# Minibinder mutations against an Activator of Hsp90 ATPase homologue domain

The binder covered a surface of helices, strands and loops where aromatic and aliphatic side chains lie among many acidic ones. That surface belongs to an Activator of Hsp90 ATPase homologue 1/2-like C-terminal domain-containing protein from Mycobacteriales.

Target sequence: MPTTPTPTGRLSDSGAVVFSRRLPRSREQAWAAVTDPTRTARWIGPWSGDPASGTVQLTMTAEDGDPVDDMEVVTCDAPGLLVVRTGSGGWLLTMRIEGDDDEGGEAVISLEQDIADAESAASIGPGWEYYLDRLVEAEAGRDPDALRFEPDYYPGLAEYYRDLVGG

Starting minibinder, 80 residues: MSEEELARAFLELLERFARSRGGDAEEFAERFMERHGMSGEEAARAFRDFMEEQGEFSFMAIMLFDAYRRLAREEERRRR

Structure prediction before any mutation:
Amino acid sequence: MPTTPTPTGRLSDSGAVVFSRRLPRSREQAWAAVTDPTRTARWIGPWSGDPASGTVQLTMTAEDGDPVDDMEVVTCDAPGLLVVRTGSGGWLLTMRIEGDDDEGGEAVISLEQDIADAESAASIGPGWEYYLDRLVEAEAGRDPDALRFEPDYYPGLAEYYRDLVGG
Amino acid sequence: MSEEELARAFLELLERFARSRGGDAEEFAERFMERHGMSGEEAARAFRDFMEEQGEFSFMAIMLFDAYRRLAREEERRRR
């Protein structure tokens, strides 16, 4: 029975929106879920290029036409901090991984973005909830493509995010 | 930058994205620009309504629209 997803986004002290997911993975494995191109291929798309060069290319294979975004790698401090800037939209995205190094441990992946206004939040928020749920499904060995963006994420979560940023 | 220059810069950005997607994003961007102009919150609402009317929604379209609004706000700040 499909239901509206429960949103994870909250405001940070600085007013940015922070999305989160908990994984039954070590910190190192959660880091790989975000940074290893064979892992990202399952939920958002594969990366190519060398992060040490400062730019990588993300192919967004869940989007029609497999668009490629040239992403600036601002910080890559394995296994806990990745900061990128999208070529499309110029979004500064901060991903943090906190958790246990132990086998059988847990990790929390967070994604932080400063979202300028309520109407942007009403679109961006549902988008990240969708893609982060795809990450969770992929890491659980399930099929991320079984998730449908409409209507459960959008417009289903739009008012939550409009209120969160505008309220 | 004039409104025409800002609109052209935004269109060029969207055309770059369209080439990475094939052709659908370019057509979308052109229709969006024709319908909604350059203003911030009104454009955001119109973009959402347009996407709902089309029955399609994509994260790439959100990124394109957000870039458009940032350019438009930058142009507004330059005016007297």
């Amino acid at each position: 029975m499909p239901t509206t997803p429960t949103p994870t986004g909250r405001l940070s002290d600085s007013g940015a929106v922070v999305f989160s997911r908990r994984l039954p993975r070590s910190r190192e494995q959660a880091w790989a879920a975000v940074t290893d191109p064979t892992r990202t291929a399952r939920w958002i798309g594969p990366w190519s290029g060398d992060p040490a060069s400062g730019t990588v290319q993300l192919t967004m294979t869940a989007e029609d036409g497999d668009p490629v975004d040239d992403m600036e790698v601002v910080t890559c401090d394995a296994p806990g901090l990745l900061v990128v800037r999208t070529g499309s939209g110029g979004w500064l995205l901060t991903m943090r991984i906190e958790g246990d190094d132990d086998e059988g441990g847990e990790a929390v992946i967070s994604l932080e973005q400063d979202i300028a206004d309520a109407e942007s939040a009403a679109s961006i928020g549902p988008g990240w909830e969708y893609y982060l749920d795809r990450l969770v499904e992929a890491e659980a060995g399930r099929d991320p493509d079984a998730l449908r963006f409409e209507p459960d994420y959008y417009p289903g979560l739009a008012e939550y995010y409009r209120d969160l940023v505008g309220g | 930058m004039s409104e025409e220059e800002l609109a052209r810069a935004f269109l060029e950005l969207l055309e770059r994205f369209a080439r990475s997607r094939g052709g659908d994003a370019e057509e979308f961007a052109e229709r969006f620009m024709e319908r909604h102009g350059m203003s911030g919150e009104e454009a955001a609402r119109a973009f959402r309504d347009f996407m709902e009317e089309q029955g399609e929604f994509s994260f790439m379209a959100i990124m394109l629209f957000d870039a458009y609004r940032r350019l438009a706000r930058e142009e507004e700040r330059r005016r007297r």

Binding was never measured; every structure and outcome here is a computed prediction. Each step was made on, and compared with, the best design so far, called the reference.

## Step 1: Asp66Trp

With Asp66Trp in place, the binder was predicted to bind worse. The mutation put a bulky ring in place of an acid on helix 4, but neither design docked reliably, so contacts could not explain the drop.

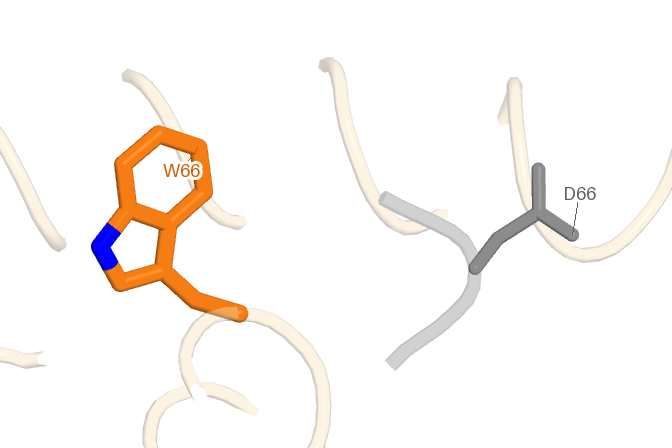
Asp66Trp, with the old binder laid onto the new pose, the old side chain gray and the new one orange; target residues, otherwise blue, are too distant to appear. Throughout, dashed lines are the polar contacts of just the one model drawn; the discussion ignores those that don't recur across predictions.

## Step 2: Arg73Gln

Taken alone, Arg73Gln was expected to bind about as tightly as the reference. It removed a positive charge from helix 4, and the binder's placement stayed uncertain.

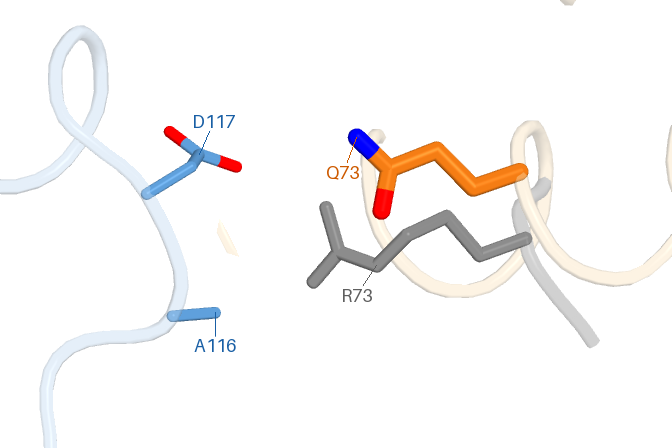
Arg73Gln, with target Ala116 and Asp117.

## Step 3: Asp66Leu

Introducing Asp66Leu gave the target a looser predicted partner. A second hydrophobic replacement had fared poorly, hinting that the aspartate mattered, though there was no dependable pose to show why.

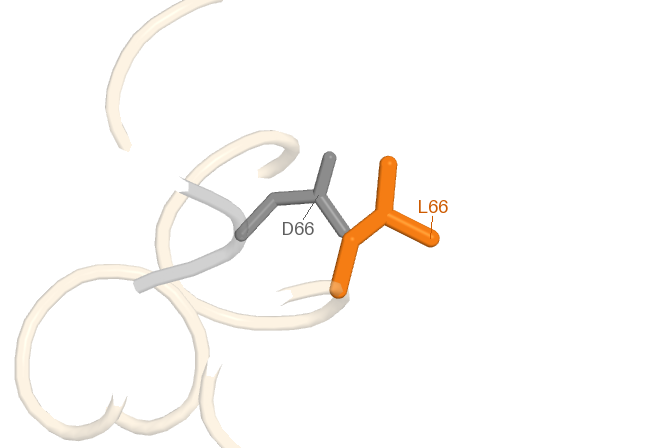
Asp66Leu, with the old binder laid onto the new pose and no target residue in range.

## Step 4: Phe57Ile

The prediction placed Phe57Ile level with the reference. This binder loop position stayed hydrophobic, and the docking remained unresolved.

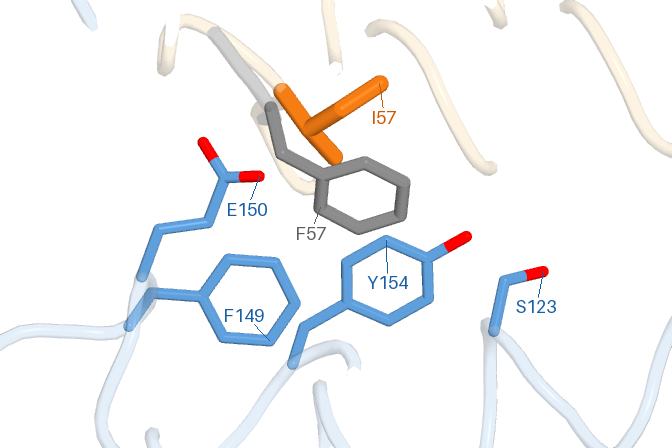
Phe57Ile, with target Ser123, Phe149, Glu150 and Tyr154.

## Step 5: Phe59Tyr and Met63Val

With Phe59Tyr and Met63Val, modelled binding worsened. Helix 4 gained a hydroxyl and a shorter, branched side chain, but their effects could not be separated or traced to reliable contacts.

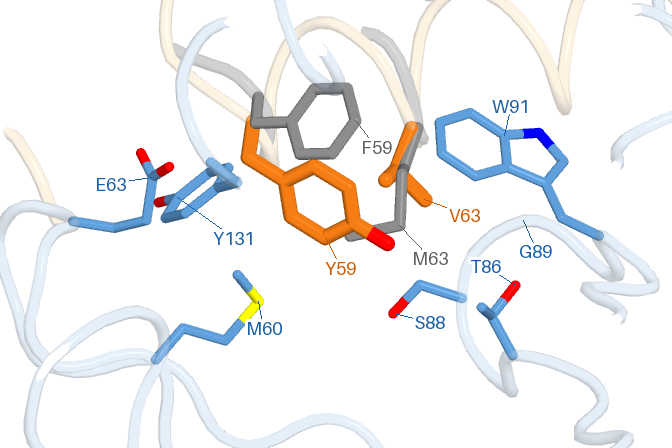
Phe59Tyr and Met63Val, with target residues including Met60, Glu63, Trp91 and Tyr131.

## Step 6: Met60Tyr and Ile62Phe

Taken together, Met60Tyr and Ile62Phe were predicted to bind about as well as the reference, still the starting design. Two extra rings on helix 4 did not settle the pose.

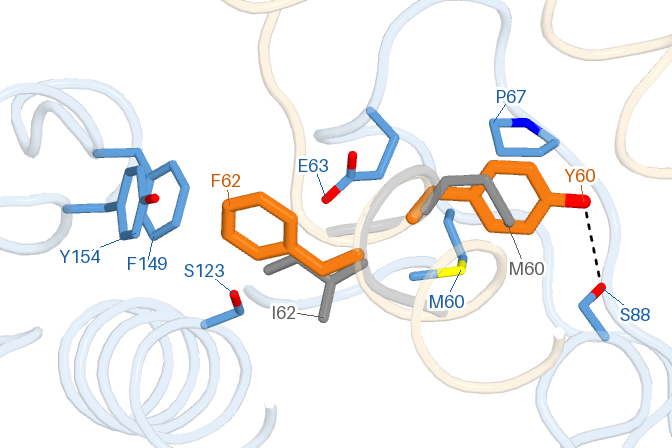
Met60Tyr and Ile62Phe, with target residues including Pro67, Ser123, Phe149 and Tyr154.

## Step 7: Gly23Ala and Arg48Phe

Building in Gly23Ala and Arg48Phe made the binder a far tighter predicted partner. A credible pose emerged, in which Phe48 on helix 3 lay against target Tyr154, while Ala23, in a binder loop, made no consistent contact. Aromatic packing may have helped seat the binder, although the paired change did not isolate it. Both mutations were carried forward.

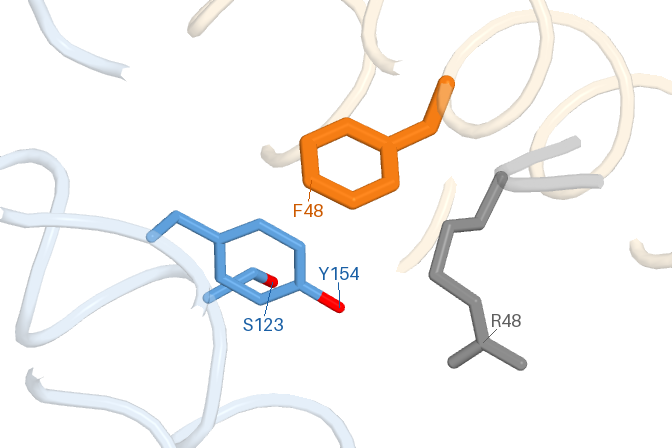
Arg48Phe, with target Ser123 and Tyr154 and the old binder laid onto the new pose.

## Step 8: Arg16Glu and Arg69Trp

Modelling put Arg16Glu with Arg69Trp about level with the reference, and neither was kept. On helix 1, Arg16 had hydrogen-bonded to the backbone of target Gly65 and Asp66; Glu16 found no stable partner. On helix 4, Trp69 still touched target Asp117 and Glu119 but lacked the arginine's salt bridge to Asp117.

The pose shifted, bringing binder Phe17 and Ala25 onto target Ser88 and giving up contacts with target Asp64 and Pro67. Gains may have offset losses.

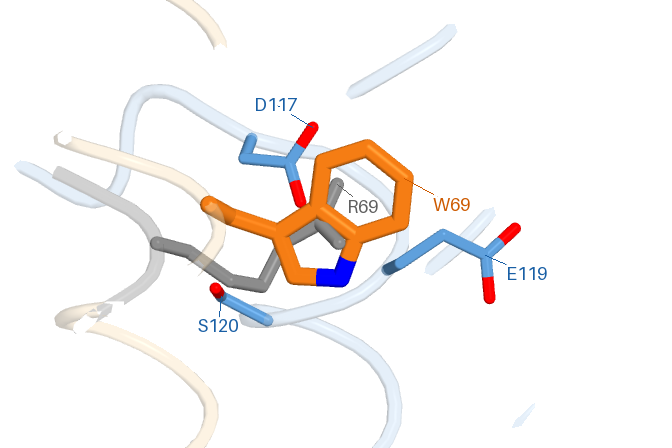
Arg69Trp, with target Asp117, Glu119 and Ser120.

## Step 9: Arg21Pro

With Arg21Pro, the binder was predicted to bind better and became the reference. This loop residue traded a salt bridge with target Asp64 for packing against target Val68. As the pose moved, binder Phe17 met target Ser88, and the backbones of binder Gly22 and Ala23 hydrogen-bonded to target Asp69 and Ser88, respectively. Binder Leu13 and Arg16 lost contacts. Proline restricts the backbone and may have held the loop in a better-fitting shape.

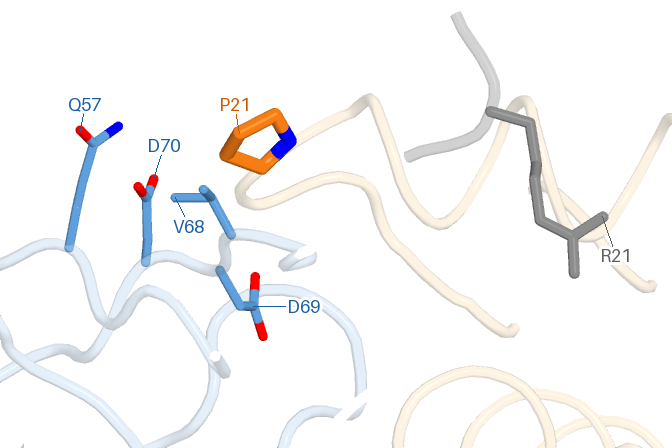
Arg21Pro, with target Gln57, Val68, Asp69 and Asp70 and the old binder laid onto the new pose.

## Step 10: Arg69Trp

On its own, Arg69Trp was expected to bind less tightly than the reference. Packing against target Asp117 and Glu119 survived, but Asp117 lost both its salt bridge and its contact with binder Arg73. This acidic patch probably prefers a positive charge, whose loss the accompanying changes in step 8 may have masked.

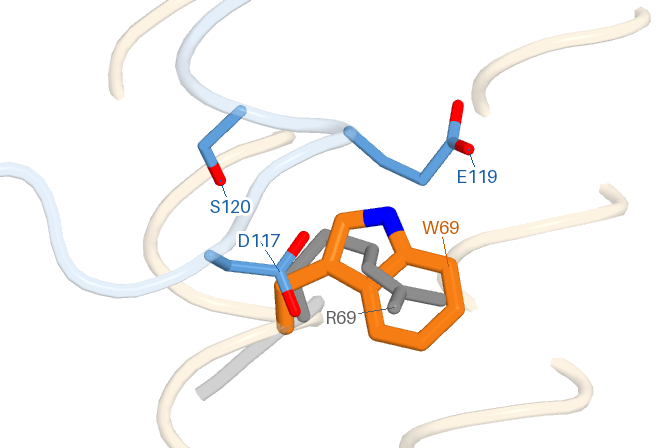
Arg69Trp, beside target Asp117, Glu119 and Ser120.

## Step 11: Ala18Arg and Asp24Ser

Adding Ala18Arg and Asp24Ser produced a tighter predicted partner, and both were kept. On helix 1, Ala18 had only grazed target Pro67 and Val68, whereas Arg18 reached target Asp64. Binder loop position 24 stayed marginal, near target Ser88.

Binder Phe59 gained packing with target Gly127 and Tyr131, and binder Gly22 moved its hydrogen bond to the backbone of target Val68, while binder Pro21 and Met60 lost contacts. Both mutations made the binder's charge more positive, which plausibly suited this acidic surface, but neither was tested alone.

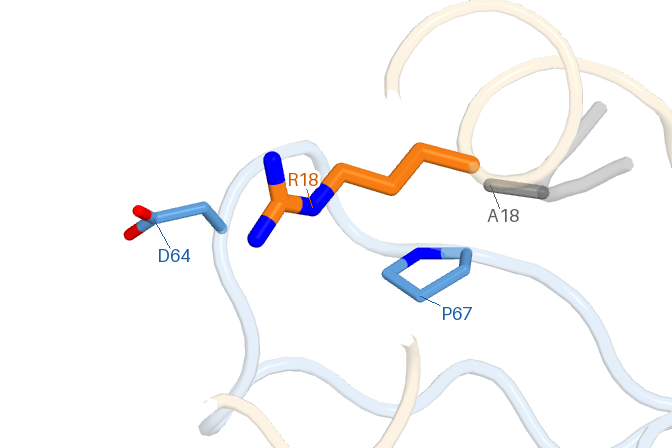
Ala18Arg, with target Asp64 and Pro67.

## Step 12: Ala23Gly

The computed result for Ala23Gly was level with the reference, which stayed unchanged. The loop residue lost its backbone hydrogen bond to target Ser88, and binder Arg18 left target Asp64, so neither contact seemed essential. The reversal also pointed to Arg48Phe as the main contributor in step 7, though the background had since changed.

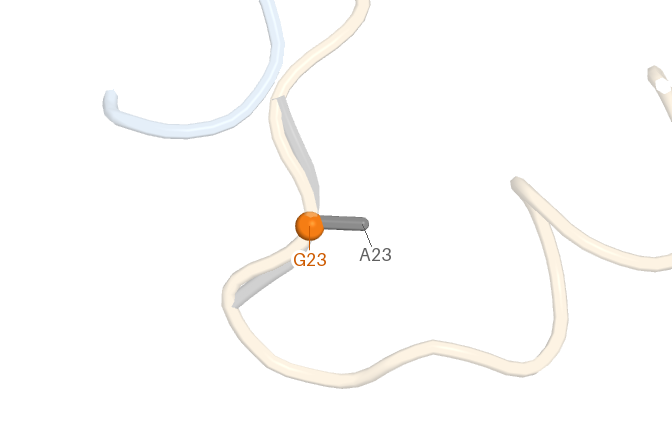
Ala23Gly, with no target residue near enough to draw.

## Step 13: Phe59Val and Asp66Ile

With Phe59Val and Asp66Ile on helix 4, predicted binding was far worse. Phe59 had nestled among target Met60, Trp91, Gly127, Trp128 and Tyr131. Of these, valine reached only Met60, though it touched target Glu63 and kept the backbone hydrogen bond to it. Binder Ile66 still lay against target Ser120 and Ile124 but could not make the aspartate's hydrogen bonds to target Trp91 and Ser120. An underfilled aromatic pocket, the missing bonds, or both could account for the drop.

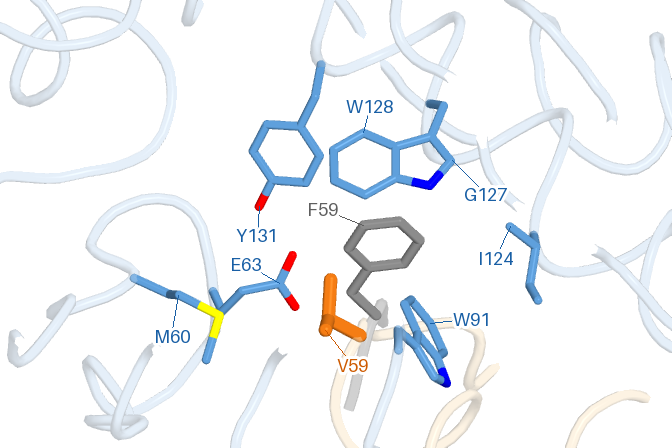
Phe59Val, with target residues including Met60, Trp91, Trp128 and Tyr131.

## Step 14: Ala23Glu

By itself, Ala23Glu was modelled as binding about as tightly as the reference and was not adopted. It lost the backbone hydrogen bond to target Ser88 and only brushed that loop. Target Val68 exchanged its bond with binder Gly22 for packing with binder Pro21.

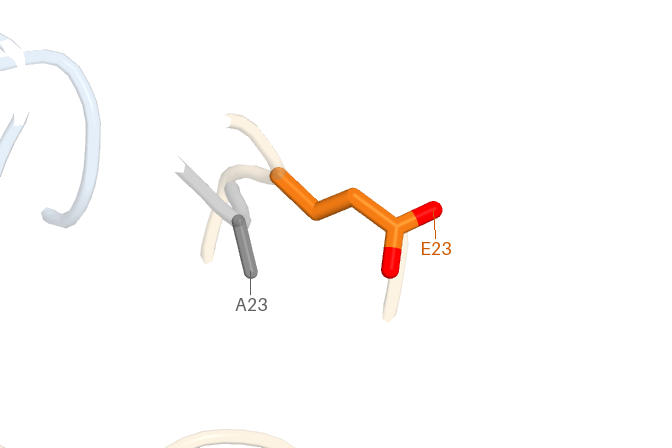
Ala23Glu, with no target residue in range.

## Step 15: Ile62Met and Arg69Trp

Introducing Ile62Met and Arg69Trp left the target with a far looser predicted partner. On helix 4, Met62 kept the contacts with target Ser123 and Ile124 and added target Phe149, while Trp69 again forfeited the salt bridge to target Asp117. Binder Arg18 and Gly22 also lost contacts, although Pro21 regained one. Step 10 made the tryptophan a likely contributor; the methionine's share remained unknown.

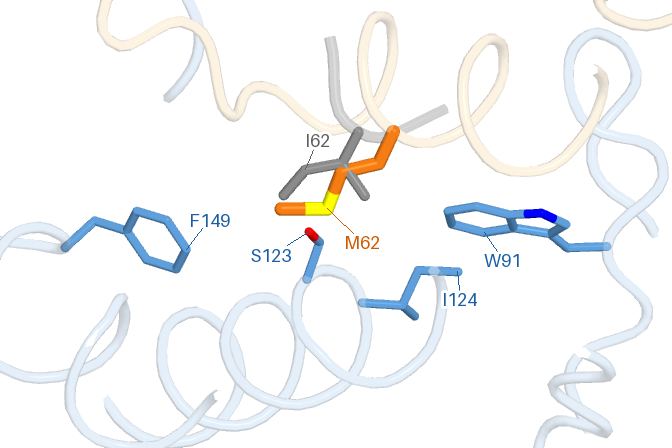
Ile62Met, with target Trp91, Ser123, Ile124 and Phe149.

## Step 16: Gly22Ser and Arg73Asn

The prediction put Gly22Ser with Arg73Asn on a par with the reference, and neither was retained. Binder Ser22 hydrogen-bonded to target Asp70, replacing the glycine's backbone bond to target Val68, and binder Ala23 lost its bond to target Ser88. Binder Asn73 hydrogen-bonded to target Asp117, where the arginine had packed. These exchanges may have roughly balanced.

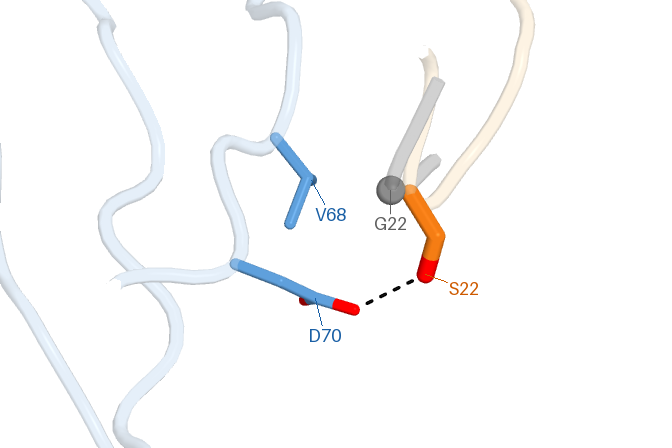
Gly22Ser, with target Val68 and Asp70.

## Step 17: Ala23Tyr

With Ala23Tyr, expected binding was about the same, and the reference stood. Like glutamate, tyrosine lost the backbone hydrogen bond and merely skimmed target Gly87 and Ser88. Target Val68 again switched from binder Gly22 to Pro21. The side chain here apparently contributed little.

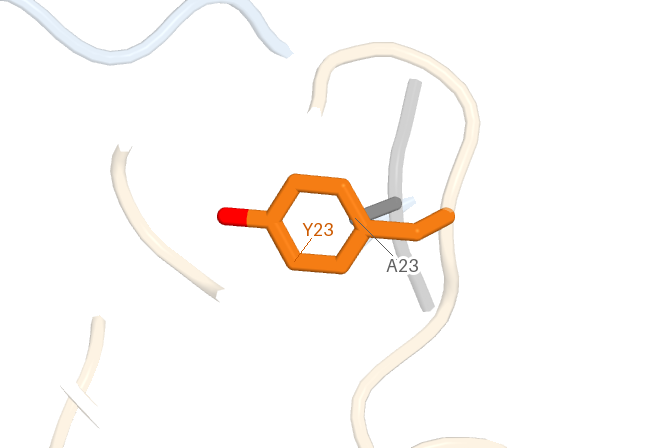
Ala23Tyr, with no target residue close enough to show.

## The resulting design

The best design came from step 11 and carried Ala18Arg, Arg21Pro, Gly23Ala, Asp24Ser and Arg48Phe. It was predicted to bind far better than the start, with a confidently modelled interface.

Final sequence: MSEEELARAFLELLERFRRSPGASAEEFAERFMERHGMSGEEAARAFFDFMEEQGEFSFMAIMLFDAYRRLAREEERRRR

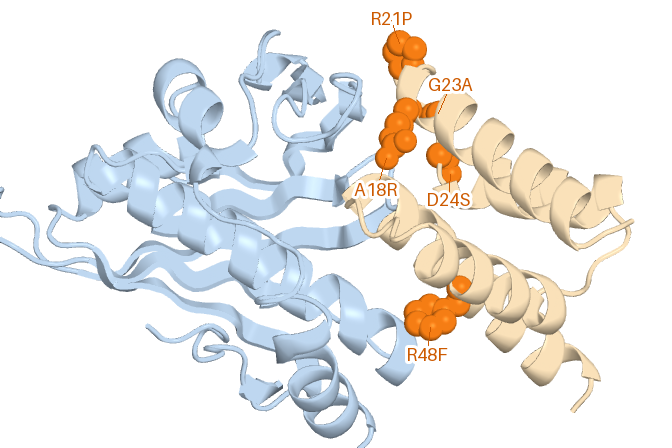
The whole final complex, with the target pale blue, the binder pale orange and side chains that differ from the start as orange spheres.

## What this target wants from a binder

The predictions favored an interface carried by binder helix 4: Phe59 in the aromatic pocket, Asp66 hydrogen-bonding to target Trp91 and Ser120, and Arg69 paired with target Asp117. Hydrophobic binder residues Phe57, Met60, Ile62, Met63 and Phe65 supplied the surrounding packing.

They also favored proline at binder position 21, next to loop backbone bonds with target Val68 and Ser88, and the more positive pairing of Arg18 and Ser24. Binder Phe48 accompanied the large gain, although it was not among the final interface contacts. Binder position 23 tolerated small, acidic and aromatic residues.

The changes to avoid, by these predictions, were hydrophobic replacements for Asp66 and tryptophan in place of Arg69. Replacing Phe59 also looked risky, though it was only tried alongside other mutations.